# Side-chain requirements of a minibinder against Thalassotalea prephenate dehydrogenase

A lone tyrosine marks one end of the binding site on prephenate dehydrogenase from Thalassotalea. An arginine and a glutamate lie nearby, and a strip of aliphatic side chains runs along the helices beyond them. A helical minibinder of 65 residues was varied against this surface.

Target sequence, possibly a single domain of the enzyme: MNKSIEKHLIENISQLLKRSLKVDATLTELRADKQANFQSIFPQNGDFTVKADTFQPYIEEIANELLVWQQTQNNELLATMVKKIELLYSLIGKFESLYQQQ

Starting binder sequence: MMSEEERRRFLRLLRRLEELAERMEDDEVIELIRFLIERMERSPDPEFREFVGALLDEIIEAAEQ

Modelled complex:
């Protein structure tokens, strides 16, 4: 069971990371022209402790929590990771809709 | 917005939770399952719903053993 849960977590963290590569590249270009404010997309960190101007550090926080969860099997940590993943899917999807849609 | 297939899956998850809750009187696992079902139901993102559904299948199946 726990290896199956870990697999789903890894797959979705990987999916978020893959999607974040294009989003973060676009963010970097927009900030170089002073046209983007990451905080207008990410106005509340939720349970995240990191503060960054791109999505990748937030995904890394979840990946580090996965390592802790592998050792502890803590249900509250799992619930927290799920909430963070939920927020990232929502925000990355919002960015893609605003800046990468045709 | 859940498709018809997702709605049927959601209702089956609620039924399985109800049956588990009758057998398991005190359980952090029951509360985790409730939490995950609620997040799944409220999310507009189909990829997230599929992720949580997969987690629920694993957690509920283990608890049913």
């Amino acid at each position: 069971m726990n290896k199956s849960i870990e697999k789903h977590l890894i797959e979705n963290i990987s999916q978020l990371l893959k999607r974040s590569l294009k989003v973060d590249a676009t963010l970097t270009e927009l900030r170089a022209d002073k046209q983007a404010n990451f905080q207008s997309i990410f106005p509340q960190n939720g349970d995240f402790t990191v503060k960054a101007d791109t999505f990748q550090p937030y995904i890394e926080e979840i990946a580090n929590e996965l390592l802790v969860w592998q050792q502890t099997q803590n249900n509250e940590l799992l619930a927290t990771m799920v909430k963070k993943i939920e927020l990232l899917y929502s925000l990355i999807g919002k960015f893609e809709s605003l800046y990468q849609q045709q | 917005m859940m498709s018809e297939e997702e709605r049927r899956r959601f209702l089956r998850l609620l039924r399985r939770l109800e049956e588990l809750a009758e057998r398991m009187e005190d359980d952090e696992v029951i509360e985790l399952i409730r939490f995950l079902i609620e997040r799944m139901e409220r999310s507009p993102d189909p990829e997230f719903r599929e992720f949580v559904g997969a987690l629920l299948d694993e957690i509920i199946e283990a608890a049913e053993q």

All structures and effects on binding described here were predicted by computation, and none was measured in a laboratory.

In the starting model, the binder's second and third helices formed the interface. Its Phe48 and Phe51 covered target Val82 and Ile85, while its Arg39 and Glu47 made salt bridges to target Glu86 and Arg19, respectively. Each mutant was made from the best design at that point, termed the parent, and all substitutions refer to the binder.

## 1. Mutant E28R, R39M, E58I, I59L

In the parent, Glu28 grazed target Asn75, Arg39 paired with target Glu86, and Glu58 and Ile59 rested on target Ser4 and Ile5, respectively. Replacing all four was predicted to impair binding severely. No reliable pose emerged. Loss of the salt bridge was a plausible cause, but could not be separated from the other changes.

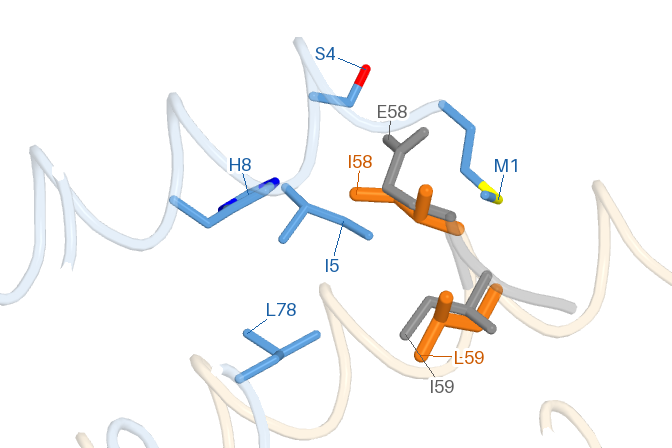
E58I and I59L near target Met1, Ser4 and Ile5, with old side chains in gray, new ones in orange and target residues in blue. Each close-up shows one of several predicted models, with close polar atoms joined by dashes; the text goes by what most predictions agree on, which may be fewer bonds.

## 2. Mutant E19R

Glu19, on the binder's first helix, had no lasting contact with the target. Reversing its charge left predicted binding essentially unchanged, and the parent was kept. The arginine likewise made no stable contact, which probably explained the tolerance, although binder Asp45 now settled against target Tyr89.

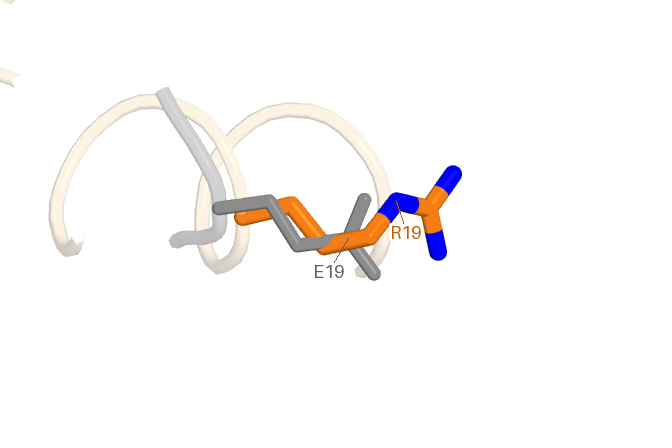
E19R, with no target residue near enough to be drawn.

## 3. Mutant M40L

Binder Met40 followed Arg39 on the second helix but did not itself engage the target. Leucine made no appreciable difference to predicted binding and was not adopted. It too stayed out of the interface, where one hydrophobic side chain could presumably stand in for another.

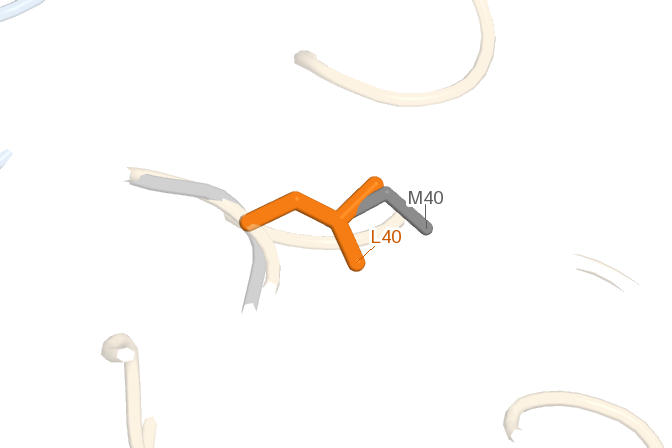
M40L, with no target residue within drawing range.

## 4. Mutant F48T, V52A

On the binder's third helix, Phe48 lay against target Val82, Ile85, Glu86 and Tyr89, and Val52 brushed target Val82. Shrinking both was predicted to impair binding greatly, and the binder could no longer be placed with confidence. A small, polar threonine probably could not cover the surface beneath the aromatic ring, though V52A may have contributed.

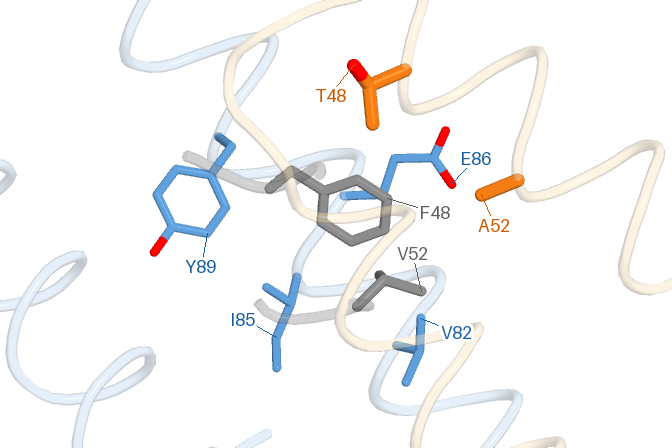
F48T and V52A laid onto the parent's pose, beside target Val82, Ile85, Glu86 and Tyr89.

## 5. Mutant L55N

Binder Leu55, further along the third helix, made a hydrophobic contact with target Ile5. Asparagine here was predicted to impair binding. It found no stable partner, and the binder adopted another pose. Because the two side chains are broadly similar in size, the likely cost was a polar amide facing an aliphatic surface.

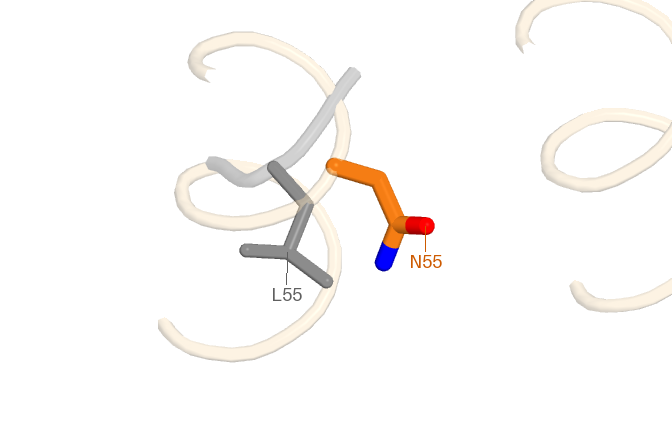
L55N with the parent laid onto the new pose, where no target residue is close enough to show.

## 6. Mutant E47F, F48V

Besides pairing with target Arg19, binder Glu47 hydrogen-bonded to target Gln15 and touched Tyr89, while binder Phe48 spanned the patch from target Val82 to Tyr89. The prediction for this pair was a severe impairment of binding. Phe47 kept only the contact with target Tyr89, Val48 reached only target Glu86 and Tyr89, and binder Phe51 left target His8. Moving the aromatic ring one position apparently made up for neither the polar bonds nor the hydrophobic cover.

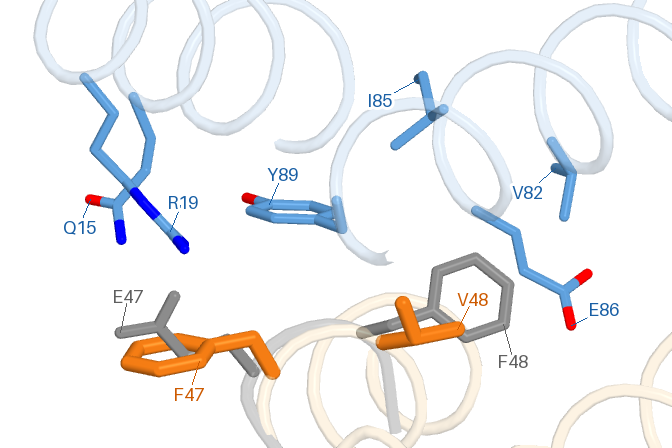
E47F and F48V with target Gln15, Arg19, Val82, Ile85, Glu86 and Tyr89.

## 7. Mutant D45W

Asp45, in the loop between the binder's second and third helices, made only glancing contact with target Tyr89. Tryptophan alone was predicted to impair binding sharply. With no dependable pose, contacts offered no explanation, although the large indole may have been too bulky for this corner.

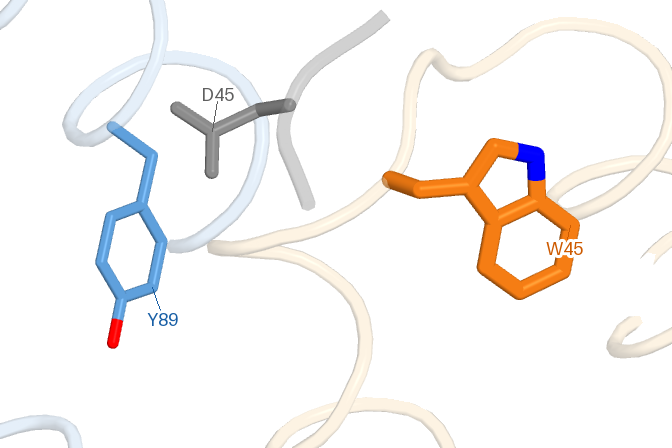
D45W superimposed on the parent's pose, next to target Tyr89.

## 8. Mutant F35A, L55V, E58Q, A62L

Phe35 on the binder's second helix covered target Ala79 and Lys83, while binder Leu55, Glu58 and Ala62 met target Ile5, Ser4 and Met1, respectively. Together, the substitutions were predicted to impair binding heavily, leaving the binder's placement uncertain. Trimming Phe35 and Leu55 may have removed hydrophobic support from both interface helices, but neither change was isolated.

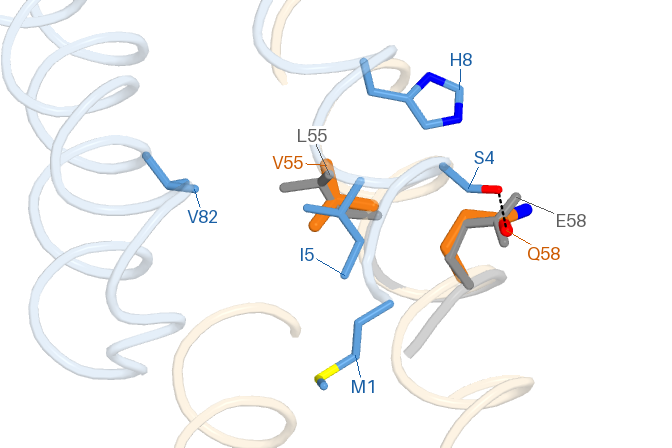
E58Q and L55V near target Met1, Ser4, Ile5 and His8.

## 9. Mutant A54N

The methyl group of Ala54, on the binder's third helix, sat against target His8. Asparagine was predicted to improve binding, and this mutant became the parent. Asn54 kept the histidine contact, and binder Glu28 came to rest on target Asn75. A somewhat larger, polar side chain may have suited the imidazole ring better, though no hydrogen bond was evident.

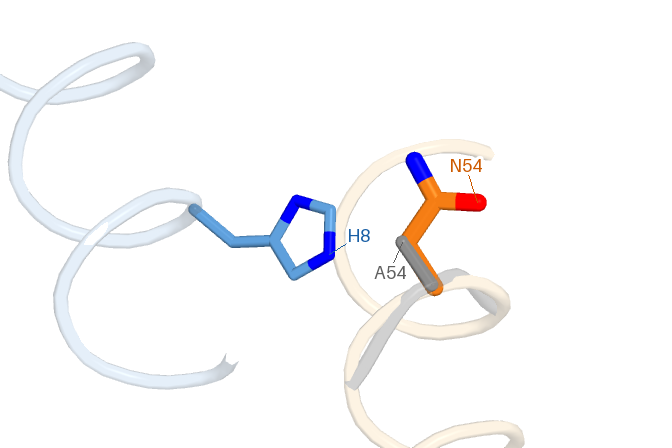
A54N beside target His8.

## 10. Mutant F48I, A62Q

Binder Phe48 occupied the patch around target Val82 and Ile85, and Ala62, near the binder's C terminus, touched target Met1. A large impairment of binding was predicted. Ile48 contacted target Glu86, Tyr89 and Ser90 but missed the aliphatic pair, and binder Leu55 lost target Ile5. Gains elsewhere, including a hydrogen bond from Gln62 to target Asn2, did not compensate. Hydrophobicity without the reach of phenylalanine therefore seemed insufficient at position 48.

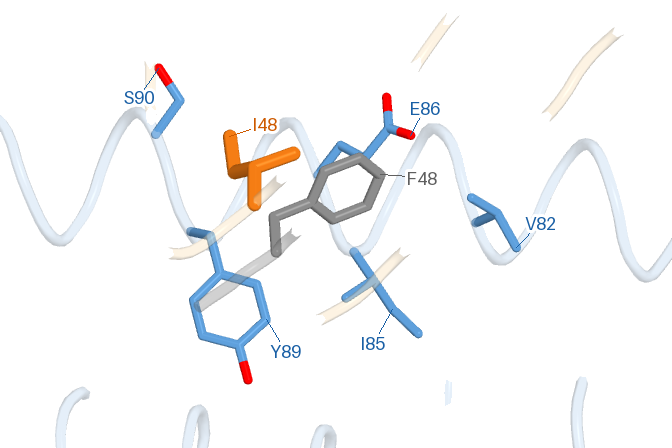
F48I among target Val82, Ile85, Glu86, Tyr89 and Ser90.

## 11. Mutant E28S, D45I, F51L, A62Q

Binder Glu28 lay on target Asn75, Asp45 skimmed target Tyr89, and Ala62 met target Met1. Binder Phe51 nestled among target His8, Leu9, Asn12, Val82 and Ile85. The combination was predicted to improve binding, and all four substitutions were carried forward.

Ser28 hydrogen-bonded to target Asn75, Ile45 lay against target Tyr89 and Ser90, and Gln62 stayed on target Met1. Leu51 retained target His8, Asn12 and Ile85. Meanwhile, binder Phe48 lost target Ile85 and Tyr89, and binder Leu55 lost a contact with target His8. The new hydrogen bond and the aliphatic cover on the tyrosine may have outweighed these losses, but no single substitution could be credited.

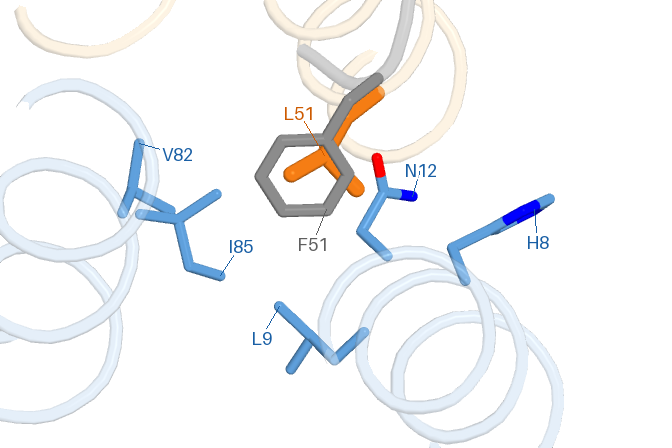
F51L with target His8, Leu9, Asn12, Val82 and Ile85.

## 12. Mutant F35V, I59V

In the new parent, Phe35 leaned on target Ala79 and Lys83, and Ile59 on target Ile5. Valine at both positions was predicted to impair binding. Each valine scarcely reached those partners, although binder Leu32 picked up target Leu78. The smaller side chains probably left the interface more loosely filled.

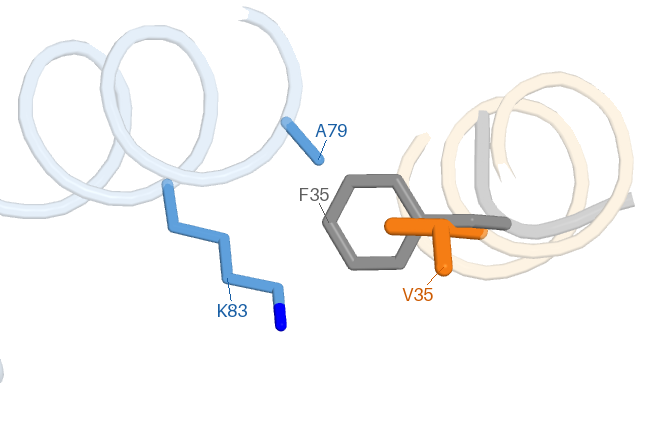
F35V opposite target Ala79 and Lys83.

## 13. Mutant L36K, E47L

Leu36 on the binder's second helix touched target Val82, and binder Glu47 engaged target Arg19 and Tyr89. This mutant was predicted to impair binding severely. The pose changed, and neither new residue held a contact. Placing a charge against the hydrophobic strip and deleting a salt bridge were both plausible causes.

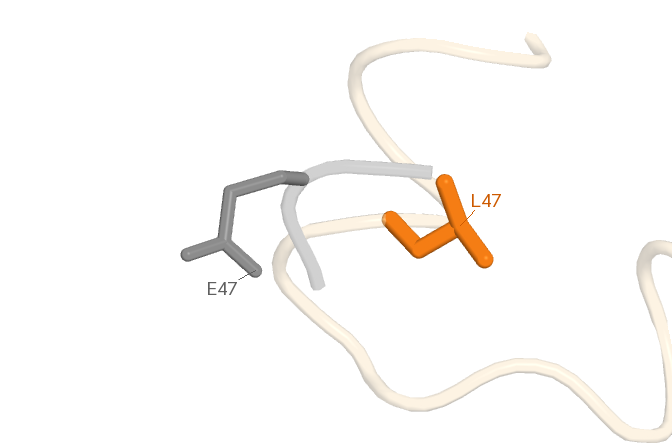
E47L with the parent overlaid on the new pose, and no target residue near enough to draw.

## 14. Mutant V29S, E47L, L51Y, I59F

Binder Val29 lightly touched target Asn75, and Glu47 bridged to target Arg19. Binder Leu51 sat among target His8, Asn12 and Ile85, and Ile59 met target Ile5. Predicted binding was greatly impaired, and no trustworthy pose was obtained. The salt bridge was again impossible, and the added aromatic rings may have crowded the third helix against the target.

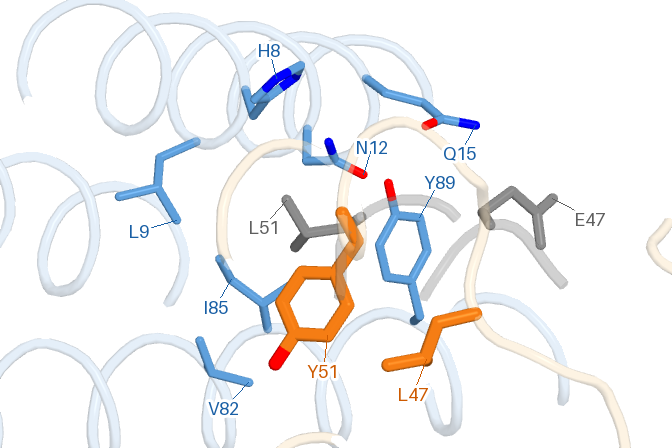
E47L and L51Y laid onto the parent's pose, near target His8, Asn12, Gln15, Ile85 and Tyr89.

## 15. Mutant I45V, L55I, E58Q, Q62M

Binder Ile45 covered target Tyr89 and Ser90, while binder Leu55, Glu58 and Gln62 lined the target's N-terminal stretch at Met1, Ser4 and Ile5. These mostly conservative substitutions were predicted to impair binding. Val45 kept target Tyr89 but lost Ser90, and Met62 only grazed target Met1 and Asn2. Ile55 and Gln58 preserved the earlier contacts, and binder Leu51 gained target Leu9. Looser contact at the two ends of the interface was one possible reason.

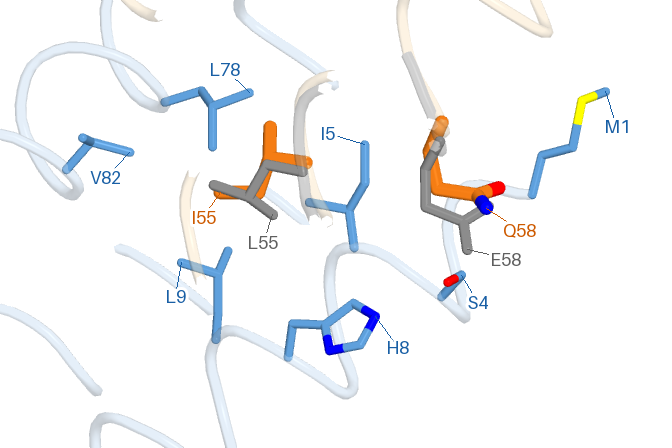
E58Q and L55I near target Ser4, Ile5, His8 and Leu9.

## 16. Mutant E47L, F48N

The parent's Glu47 contacted target Arg19 and Tyr89, and its Phe48 rested on target Val82 and Glu86. Exchanging both was predicted to impair binding drastically. The binder moved to a different pose in which neither replacement engaged the target. The chemistry was probably mismatched twice, with a hydrocarbon offered to the arginine and an amide to the valine.

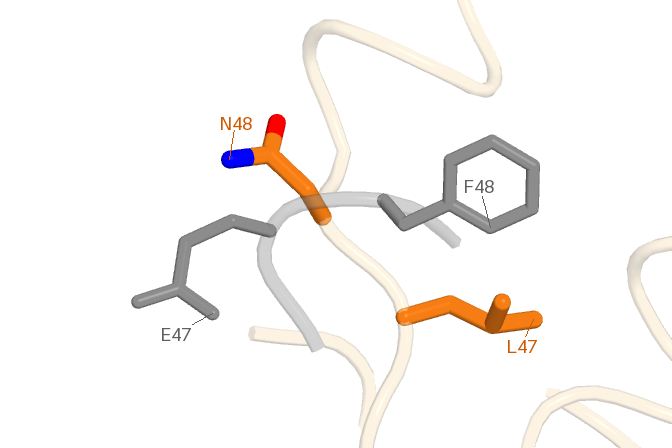
E47L and F48N with the parent laid onto the new pose, without any target residue in drawing range.

## 17. Mutant N54R

Binder Asn54 lay against target His8. Lengthening it to arginine was predicted to impair binding, so the asparagine stayed. Arg54 still touched the histidine, and the contacts did not explain the difference. A long, positively charged side chain may have suited the imidazole less well than a compact, neutral one.

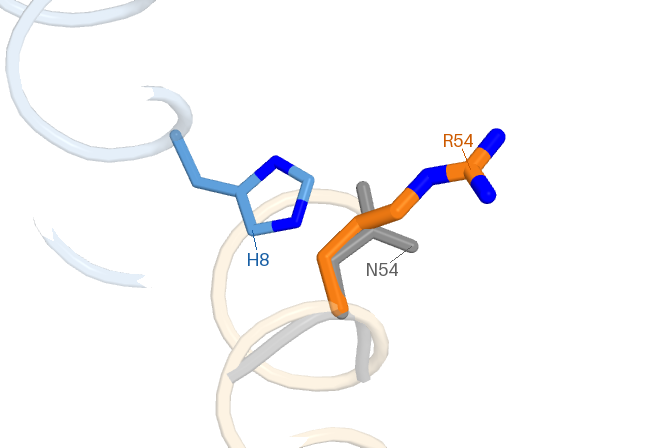
N54R next to target His8.

## 18. Mutant E4P, G53I

Neither Glu4, early in the binder's first helix, nor Gly53, in its third, had a persistent target contact. The pair was predicted to improve binding and was retained. Neither new residue engaged the target. Binder Leu32 gained target Leu78, while binder Leu36 and Ile59 lost target Val82 and Ile5, respectively. These shifts did not readily explain the gain. Replacing a flexible glycine might have steadied the third helix, and proline is often tolerated at the start of a helix, but their effects were not separated.

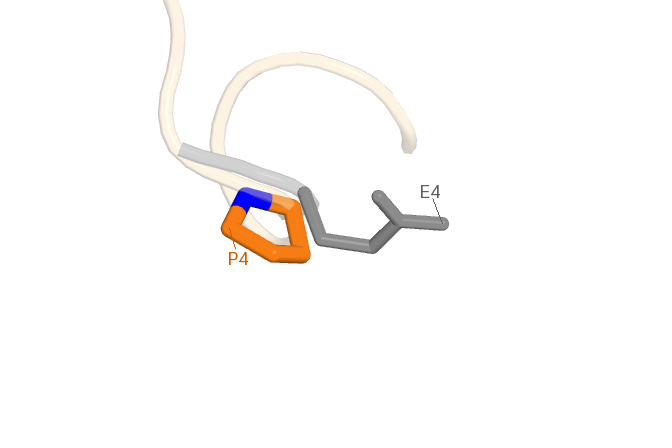
E4P, with no target residue close enough to appear.

## The final design and the preferences of the site

The best design overall was mutant 18, which carried E4P, E28S, D45I, F51L, G53I, A54N and A62Q. Together, these were predicted to improve binding greatly over the starting design, and the interface was modelled with confidence.

Final binder sequence: MMSPEERRRFLRLLRRLEELAERMEDDSVIELIRFLIERMERSPIPEFRELVINLLDEIIEQAEQ

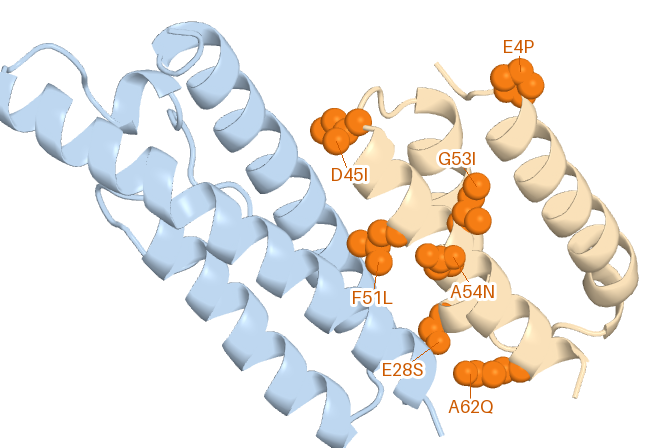
The final complex, with the target in pale blue, the binder in pale orange and side chains that differ from the start as orange spheres.

The predictions favored a hydrophobic center on the binder. Phe48 covered target Val82 and Glu86, Phe35 covered target Ala79, Val82 and Lys83, and Leu55 met target Ile5. Leucines at binder positions 32 and 51 completed this surface, against target Leu78 and Ile85, respectively. Complementary charges flanked it, with binder Glu47 opposite target Arg19 and binder Arg39 opposite target Glu86, which also hydrogen-bonded to binder Ser43.

At the rim, the favored design placed a medium-sized aliphatic residue, Ile45, on target Tyr89 and a compact amide, Asn54, on target His8. Its Ser28 and Gln62 supplied hydrogen bonds to target Asn75 and Asn2, and its Glu58 lay along target Ser4 and Ile5.

The clearest features to avoid, each predicted from a single substitution, were a polar amide at binder position 55, tryptophan at 45 and arginine at 54. The predictions also disfavored every mutant that shrank Phe35 or Phe48 or removed either salt bridge, although those changes were always tested alongside others.